Antibody Fv design against a Thiomicrorhabdus DUF3240 family protein

The target is a DUF3240 family protein from Thiomicrorhabdus: MTAVILKLVIDEGVFAAVSDSLLVFEKTPVEFNTLSIRSYSNEHQLEGIKEQVAGYLGKVQIEIRTTQEAYKDILSFLKAHHPKLESDYWVVPVLDSGKL

The starting Fv, with heavy (HC) and light (LC) chains each numbered sequentially, is: VH: QVQLKESGPGLVAPSQSLSITCTVSGFSVKKMRANWIRQPPGKGLEWLGMIYITGEKSYNSALKSRLSITKDNSKSQVFLKMNSLQTDDTARYYCARTALTVPGGNPFDYWGQGTLVTVSA VL: DIQMTQTTSSLSASLGDRVTISCRASHDIKKYLNWYQQKPDGTLKLLIYYTDKLHSGVPSRFSGSGSGTDYSLTISNLEQEDVATYFCQQTYSESITFGGGTKLEIK

Co-folded model of the target and the binder:
């Protein structure tokens, strides 16, 4: 079992729906943290008036502690329940973890 | 054995507020995305809004200025409040659970039996 | 908002018949379409979710099909207990909407 962190960056507007899915995911235990972030890009178009004035997109980064065996199941589950969800994801290996 | 049961006032005067309670048994409200739906007599179903597991809400845009959905996890209850009632708010009001663990569709797998609310002077 | 249309508001059929109820969306809903049965007493039950998935405990004479904007519910071998109103529902959008319903009667 190889520990990984699955990271997602999603629109603030879908955060509640995505969090609900993670909180009911039963195949494996899921622990996640969230961060409110400002997302900048030289390629993305800003579409809302608030975003065009600010120059960035308001996003939430979700960091899910999972395994290399399980993260694809989490992604498939999210896709099945959130048809409009379009987010890049990263899978980052965990070198070591523990409790102090 | 999941059960949902609505309780409401029955008869309400115009301009008053409506409060309806959905009592949940056989399932934890903490893990429940709950919906409110109404049906005027002889008409179809109208979704009013929902409350997520996180406690955040989403409302029917045409009605959102008059609606408030809340929950109390310790009482196993979900609440609907609607302000400024008019006679065309007369309807049977239902609560329903979103099925979050099935492989898509986000259907409502459990419904209460509904409670009739009549708005009359 | 995505509008859901059931053009047939009522329908009469005989025991043993096959009936088909149509539902059309104003936008592509990517198969996020569910069907509900409302008995005359007002009781609602889920029949079909995600276009064609049969909910637990629902008889196999119920089936669903469709894609894009056009969906249907089929009831084969019609029985007296199938007297009800049938609603489609889309959940593709966070603003959830239902069709107007199709009332089924046995003649």
């Amino acid at each position: 079992m190889t520990a990984v962190i699955l990271k997602l960056v999603i629109d603030e507007g879908v955060f509640a729906a995505v969090s609900d899915s993670l909180l009911v995911f039963e195949k494996t235990p899921v622990e996640f943290n969230t961060l409110s972030i400002r997302s900048y890009s030289n390629e993305h178009q800003l579409e809302g008036i608030k975003e065009q004035v600010a120059g960035y997109l308001g996003k939430v980064q979700i960091e899910i502690r999972t395994t290399q065996e399980a993260y694809k199941d989490i992604l498939s589950f999210l896709k099945a329940h959130h048809p409009k969800l379009e987010s890049d994801y990263w899978v980052v290996p965990v070198l070591d973890s523990g409790k102090l | 054995q999941v059960q949902l049961k609505e309780s409401g006032p029955g008869l309400v005067a115009p301009s008053q507020s409506l409060s309806i309670t959905c009592t949940v048994s056989g399932f934890s409200v903490k893990k429940m995305r709950a919906n409110w739906i109404r049906q005027p007599p002889g008409k179809g179903l109208e979704w009013l809004g929902m409350i997520y597991i996180t406690g955040e809400k989403s409302y029917n845009s045409a009605l959102k200025s008059r609606l408030s959905i809340t929950k109390d996890n310790s009482k196993s209850q979900v609440f609907l409040k609607m302000n400024s009632l008019q006679t065309d708010d007369t309807a049977r009001y239902y609560c329903a659970r979103t099925a979050l663990t099935v492989p898509g569709g986000n259907p409502f797998d459990y419904w209460g039996q509904g409670t009739l609310v009549t708005v009359s002077a | 908002d995505i509008q859901m249309t059931q053009t047939t508001s009522s329908l009469s059929a005989s025991l043993g018949d096959r009936v088909t109820i149509s539902c059309r969306a104003s936008h592509d809903i990517k198969k996020y379409l569910n069907w509900y049965q409302q008995k005359p007493d007002g009781t609602l039950k889920l029949l079909i979710y995600y276009t064609d998935k049969l909910h637990s405990g629902v008889p196999s004479r119920f089936s669903g099909s469709g894609s894009g904007t056009d969906y249907s519910l089929t009831i084969s071998n019609l029985e007296q207990e199938d007297v009800a109103t049938y609603f489609c529902q889309q959940t593709y959008s966070e603003s959830i909407t239902f069709g107007g319903g199709t009332k089924l009667e046995i003649k």

All structures here are computed models, and every binding outcome is a prediction drawn from them rather than a measurement.

The first mutant combines HC p.Tyr52Leu with LC p.Ser93Arg. HC Tyr52, in CDR-H2, lies against target Ala16, Ala17 and Asp20, while LC Ser93, in CDR-L3, grazes target Lys84. The pair is expected to reduce affinity sharply, so the starting design remains the current lead. No reliable complex emerges. Losing the aromatic ring or placing arginine near a lysine could each be responsible.

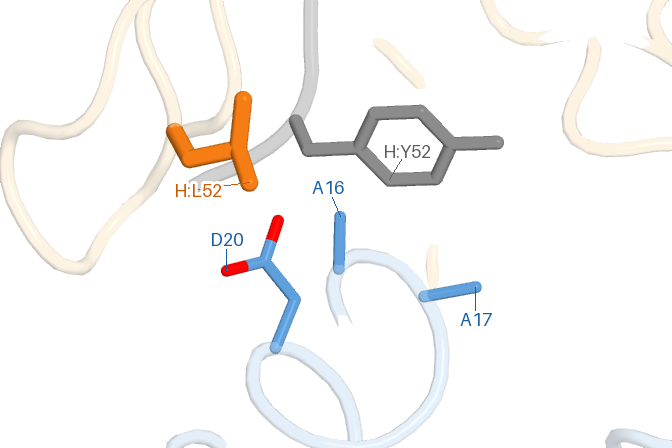
HC p.Tyr52Leu beside target Ala16, Ala17 and Asp20, with the old side chain gray, the new one orange and target residues blue. Throughout, dashed lines are the polar contacts of just the one model drawn; the discussion ignores those that don't recur across predictions.

HC p.Thr101Gln changes a CDR-H3 residue that rests on target Val24. Affinity is expected to stay about the same, and the swap is not kept. Glutamine hydrogen-bonds to the Val24 backbone and reaches target Glu26. Elsewhere, LC Tyr32 gains a bond to the target Lys79 backbone and HC Ile53 loses touch with target Leu23, so gains and losses may cancel.

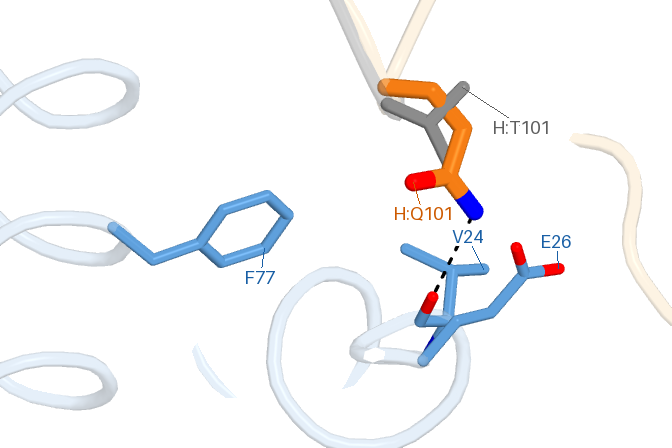
HC p.Thr101Gln with target Val24, Glu26 and Phe77.

In CDR-L1, LC p.Tyr32Trp replaces a tyrosine that hydrogen-bonds to the target Ala80 backbone and leans on target Pro83. This swap is expected to enhance affinity, and the mutant becomes the current lead. Tryptophan covers both His81 and Pro83 of the target. Its broader ring apparently outweighs the loss of the Ala80 bond, of HC Asn106's bonds to His81 and of LC Tyr92's contact with Pro83.

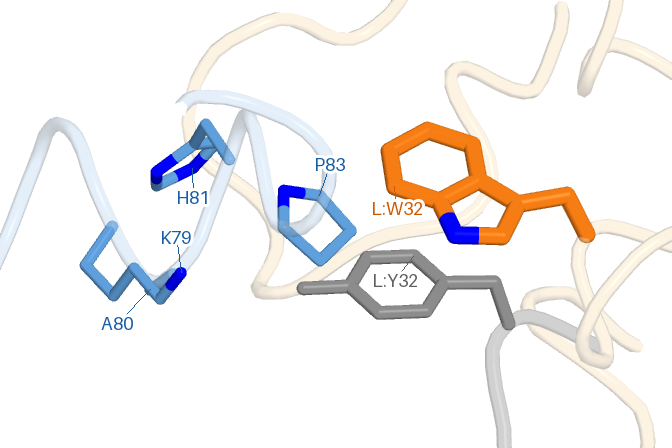
LC p.Tyr32Trp with target Lys79, Ala80, His81 and Pro83.

HC p.Tyr52Glu and HC p.Ile53Val alter neighbors in CDR-H2. Tyr52 covers target Ala16, Ala17 and Asp20; Ile53 touches target Asp20 and Leu23 and bonds to Asp20 through its backbone. A large reduction in affinity is expected, and the binder finds no convincing placement. Glutamate would bring negative charge near Asp20, and valine may fall short of Leu23, but their effects cannot be separated.

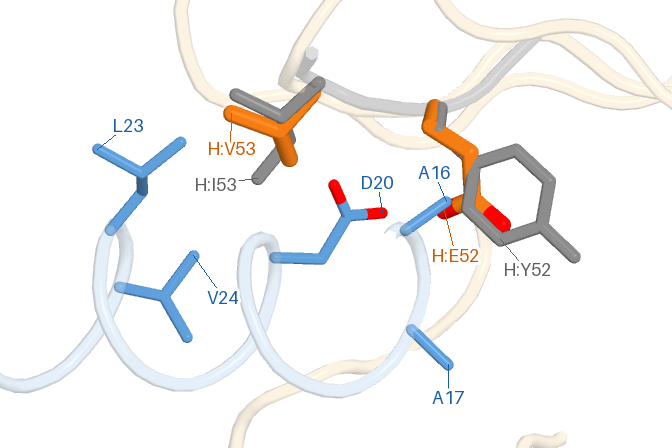
HC p.Tyr52Glu and p.Ile53Val, laid onto the earlier design's pose, with target Ala16, Ala17, Asp20, Leu23 and Val24.

The next mutant pairs HC p.Arg33Glu with LC p.His55Tyr. HC Arg33, in CDR-H1, forms a salt bridge with target Asp20, whereas LC His55, in CDR-L2, has no stable target contact. Together they are expected to reduce affinity. Glu33 still sits against Asp20, now presenting a like charge, and Tyr55 stays out of the interface. Repulsion is the likelier cause.

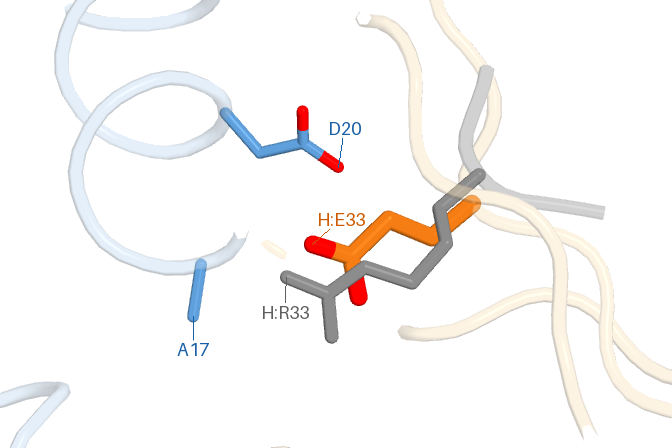
HC p.Arg33Glu with target Ala17 and Asp20.

HC p.Leu100Thr acts on a CDR-H3 leucine that presses against target Val24 and makes a backbone hydrogen bond to target His81. On its own, this swap is expected to reduce affinity greatly. Threonine keeps the backbone bond but loses Val24, suggesting that the leucine's hydrophobic reach is important.

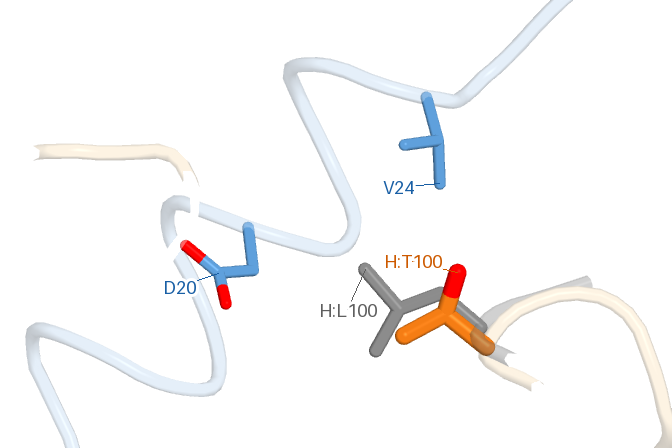
HC p.Leu100Thr with target Asp20 and Val24.

HC p.Arg33Glu returns alongside LC p.Lys31Gly, changing the salt-bridge partner of target Asp20 and a CDR-L1 lysine with no lasting target contact. Reduced affinity is again expected. Glu33 faces Asp20, Gly31 makes no steady contact, and HC Leu100 loses its bond to target His81. New contacts from LC Trp32 to target Ala80 and LC Tyr92 to target Pro83 seem unable to offset the charge reversal.

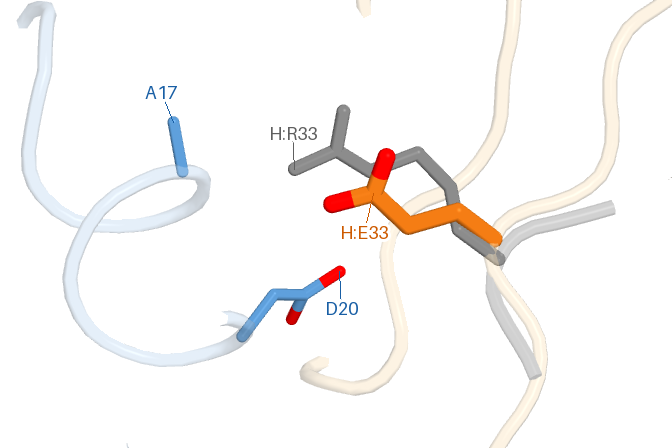
HC p.Arg33Glu near target Ala17 and Asp20.

HC p.Arg33Phe and HC p.Leu100His together replace the arginine paired with target Asp20 and the leucine on target Val24. The mutant is expected to reduce affinity severely, and its binding mode is unresolved. Phenylalanine cannot form a salt bridge and histidine is more polar than leucine, so both may contribute.

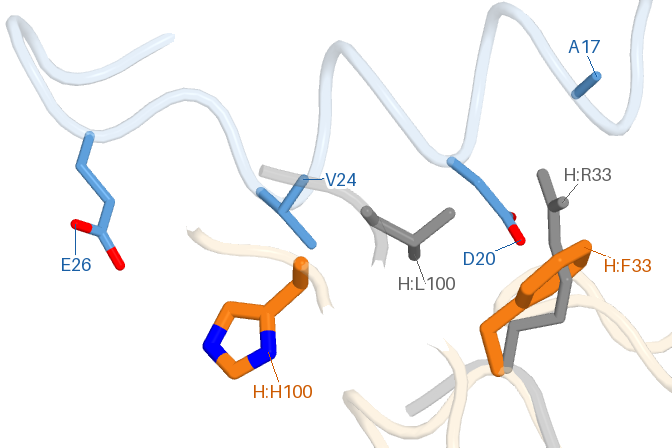
HC p.Leu100His and p.Arg33Phe with target Ala17, Asp20, Val24 and Glu26.

HC p.Thr54Ser removes a methyl group from a CDR-H2 residue whose backbone bonds to target Asp20. No appreciable change in affinity is expected, and the current lead stands. Serine only brushes target Ala16, Ser19 and Asp20, without that bond. The position may contribute little beyond what its neighbors already supply.

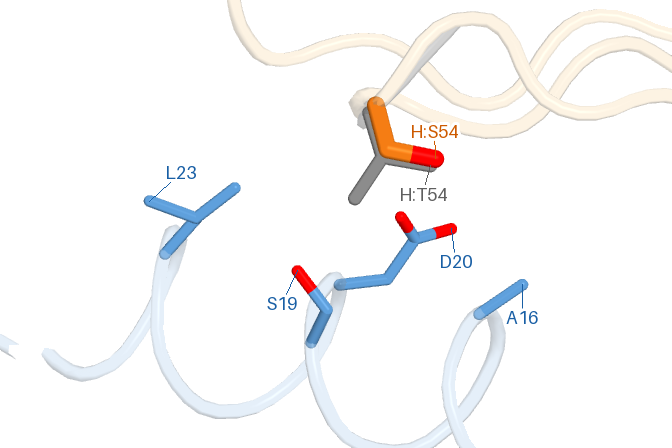
HC p.Thr54Ser with target Ala16, Ser19, Asp20 and Leu23.

HC p.Tyr52Asp comes with HC p.Leu100Val, changing the ring over target Ala16, Ala17 and Asp20 and the leucine against target Val24. These swaps are expected to reduce affinity steeply, and no dependable structure results. Aspartate could repel Asp20, while valine, though hydrophobic, may be too short for Val24, as threonine appears to be.

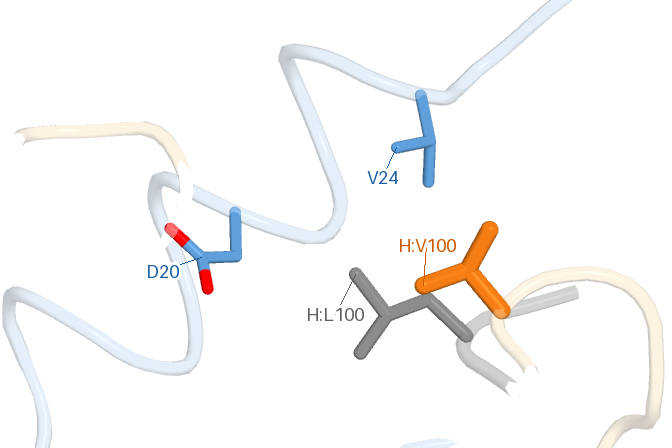
HC p.Leu100Val, laid onto the earlier design's pose, with target Asp20 and Val24.

Within CDR-H3, HC p.Thr101Leu and HC p.Pro103Arg replace the threonine on target Val24 and a proline that skims target Ala80 and His81. The expected result is a large reduction in affinity. Leu101 contacts Val24 and target Glu26, and Arg103 lightly touches target Ser76, Ala80 and His81. These contacts do not explain the drop, though losing proline might loosen the loop.

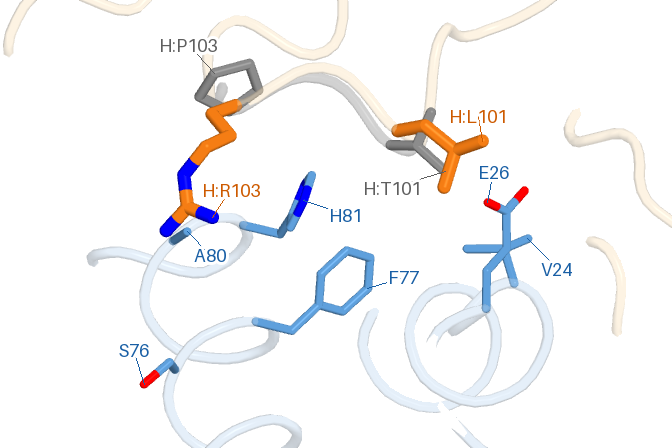
HC p.Thr101Leu and p.Pro103Arg with target Val24, Glu26, Ser76, Phe77, Ala80 and His81.

Another mutant joins HC p.Thr101Gln to LC p.Ser93Asp. HC Thr101 rests on target Val24, and LC Ser93 has no persistent contact in the current lead. The combination is expected to enhance affinity and becomes the current lead, retaining LC Trp32. Gln101 lies against target Val24 and Glu26, hydrogen-bonding to the Val24 backbone and to Glu26. Asp93 forms a salt bridge with target Lys84, and LC Tyr92 regains target Pro83. The salt bridge is an appealing explanation because glutamine alone made little difference, but that comparison preceded Trp32, and Asp93 is untested alone.

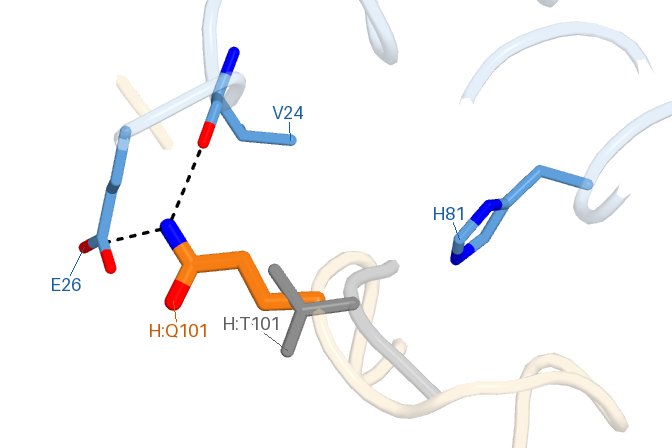
HC p.Thr101Gln with target Val24, Glu26 and His81.

HC p.Arg33Glu and HC p.Ile53Met change the arginine bridging to target Asp20 and the isoleucine touching target Asp20 and Leu23. This mutant is expected to reduce affinity. Methionine preserves the isoleucine's contacts and adds target Val24, but Glu33 again confronts Asp20. HC Thr54 also loses its bond to Asp20, and HC Gln101 its bond to target Glu26. A similar decline with three different partner swaps points to Glu33.

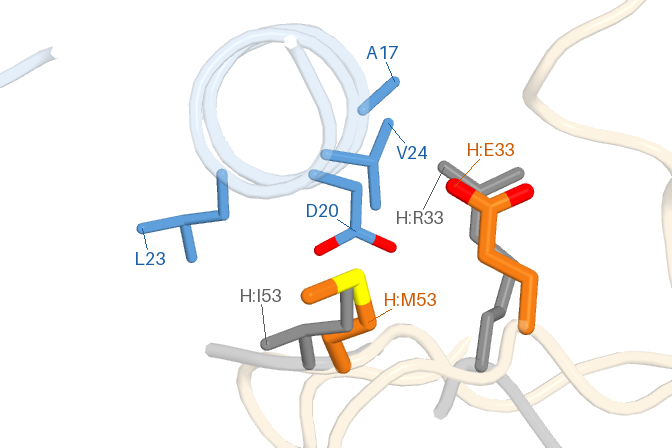
HC p.Ile53Met and p.Arg33Glu with target Ala17, Asp20, Leu23 and Val24.

HC p.Tyr52Trp and HC p.Ile53Arg enlarge both CDR-H2 residues lying along the target helix at Ala16, Ala17, Asp20 and Leu23. They are expected to reduce affinity drastically, with no trustworthy arrangement of the complex. Crowding, or a charge beside hydrophobic Leu23, could be the cause.

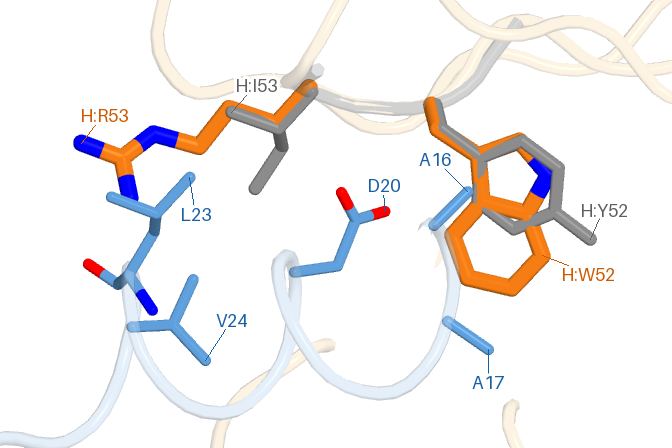
HC p.Ile53Arg and p.Tyr52Trp, laid onto the earlier design's pose, with target Ala16, Ala17, Asp20, Leu23 and Val24.

HC p.Val102Leu is combined with the reversion LC p.Trp32Tyr. HC Val102, in CDR-H3, bonds through its backbone to target His81, and LC Trp32 covers target His81 and Pro83. Much reduced affinity is expected. Leu102 keeps the backbone bond, while Tyr32 contacts target Ala80 and Pro83 and bonds to the Ala80 backbone, giving up His81. HC Arg33 gains a bond to the target Ala17 backbone, and HC Thr54 loses its bond to target Asp20. The earlier single swap suggests that losing tryptophan accounts for some of the drop; leucine's share is unknown.

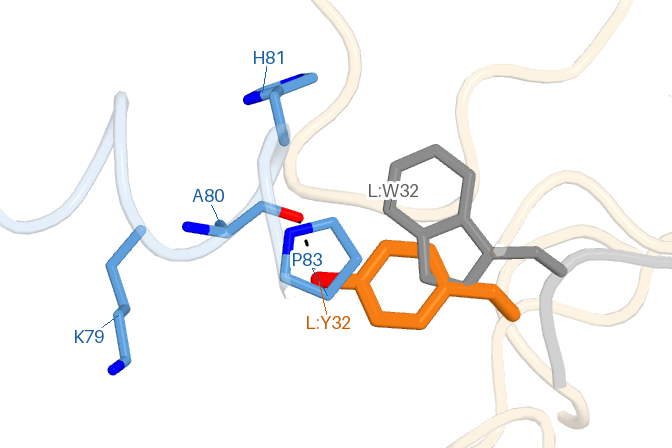
LC p.Trp32Tyr with target Lys79, Ala80, His81 and Pro83.

HC p.Tyr52Phe and HC p.Leu100Tyr alter the tyrosine over target Ala16, Ala17 and Asp20 and the leucine on target Val24. The pair is expected to reduce affinity substantially. Phe52 retains the tyrosine's contacts. Tyr100 still touches Val24 and bonds to Asp20 and, through its backbone, to target His81, but HC Gln101 loses Val24 and target Glu26. The bulkier ring may displace its neighbor, although the missing hydroxyl at HC 52 could also matter.

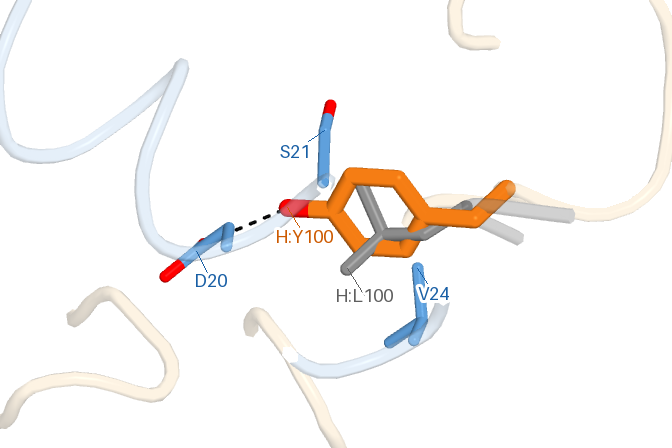
HC p.Leu100Tyr with target Asp20, Ser21 and Val24.

The best design overall carries LC p.Tyr32Trp, HC p.Thr101Gln and LC p.Ser93Asp. It is expected to enhance affinity over the start, with moderate confidence in its modeled interface.

Its sequence is: VH: QVQLKESGPGLVAPSQSLSITCTVSGFSVKKMRANWIRQPPGKGLEWLGMIYITGEKSYNSALKSRLSITKDNSKSQVFLKMNSLQTDDTARYYCARTALQVPGGNPFDYWGQGTLVTVSA VL: DIQMTQTTSSLSASLGDRVTISCRASHDIKKWLNWYQQKPDGTLKLLIYYTDKLHSGVPSRFSGSGSGTDYSLTISNLEQEDVATYFCQQTYDESITFGGGTKLEIK

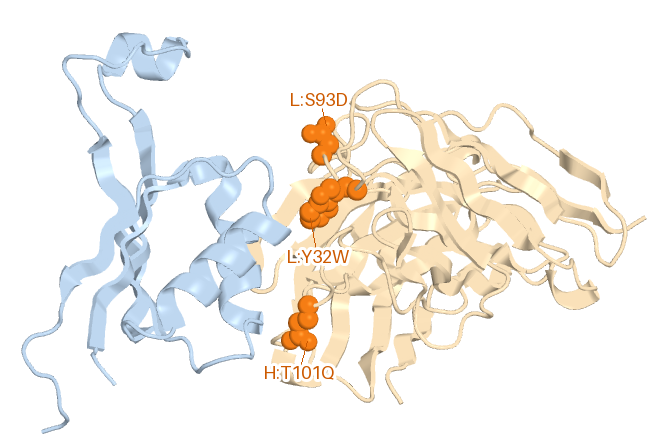
The whole final complex, with the target pale blue, the binder pale orange and side chains that differ from the start as orange spheres.

The predictions favor a binder that spans the target helix from Phe15 to Val24 and the patch from His81 to Lys84. Target Asp20 is central, and is best met by positively charged HC Arg33, with backbone bonds from HC Ile53 and Thr54, where serine is tolerated. HC Tyr52 covers target Ala16 and Ala17 and is worth keeping, although its replacements were only tested in pairs. HC Glu56 adds contact with target Phe15 and Ala16, and HC Lys31 bonds to the target Leu23 backbone. Target Val24 favors a hydrophobic side chain of leucine's size at HC 100, with polar HC Gln101 reaching on to target Glu26.

At the other patch, the models favor the HC Val102 backbone bond to target His81, a broad aromatic LC Trp32 over His81 and Pro83, LC Tyr92 against Pro83 and Lys84, and acidic LC Asp93 opposite Lys84. They argue against negative charge facing Asp20 and against a short polar residue at HC 100. With less certainty, they also disfavor aromatic residues at HC 100, extra bulk at HC 52 and 53 together, positive charge beside Lys84, and replacing HC Pro103.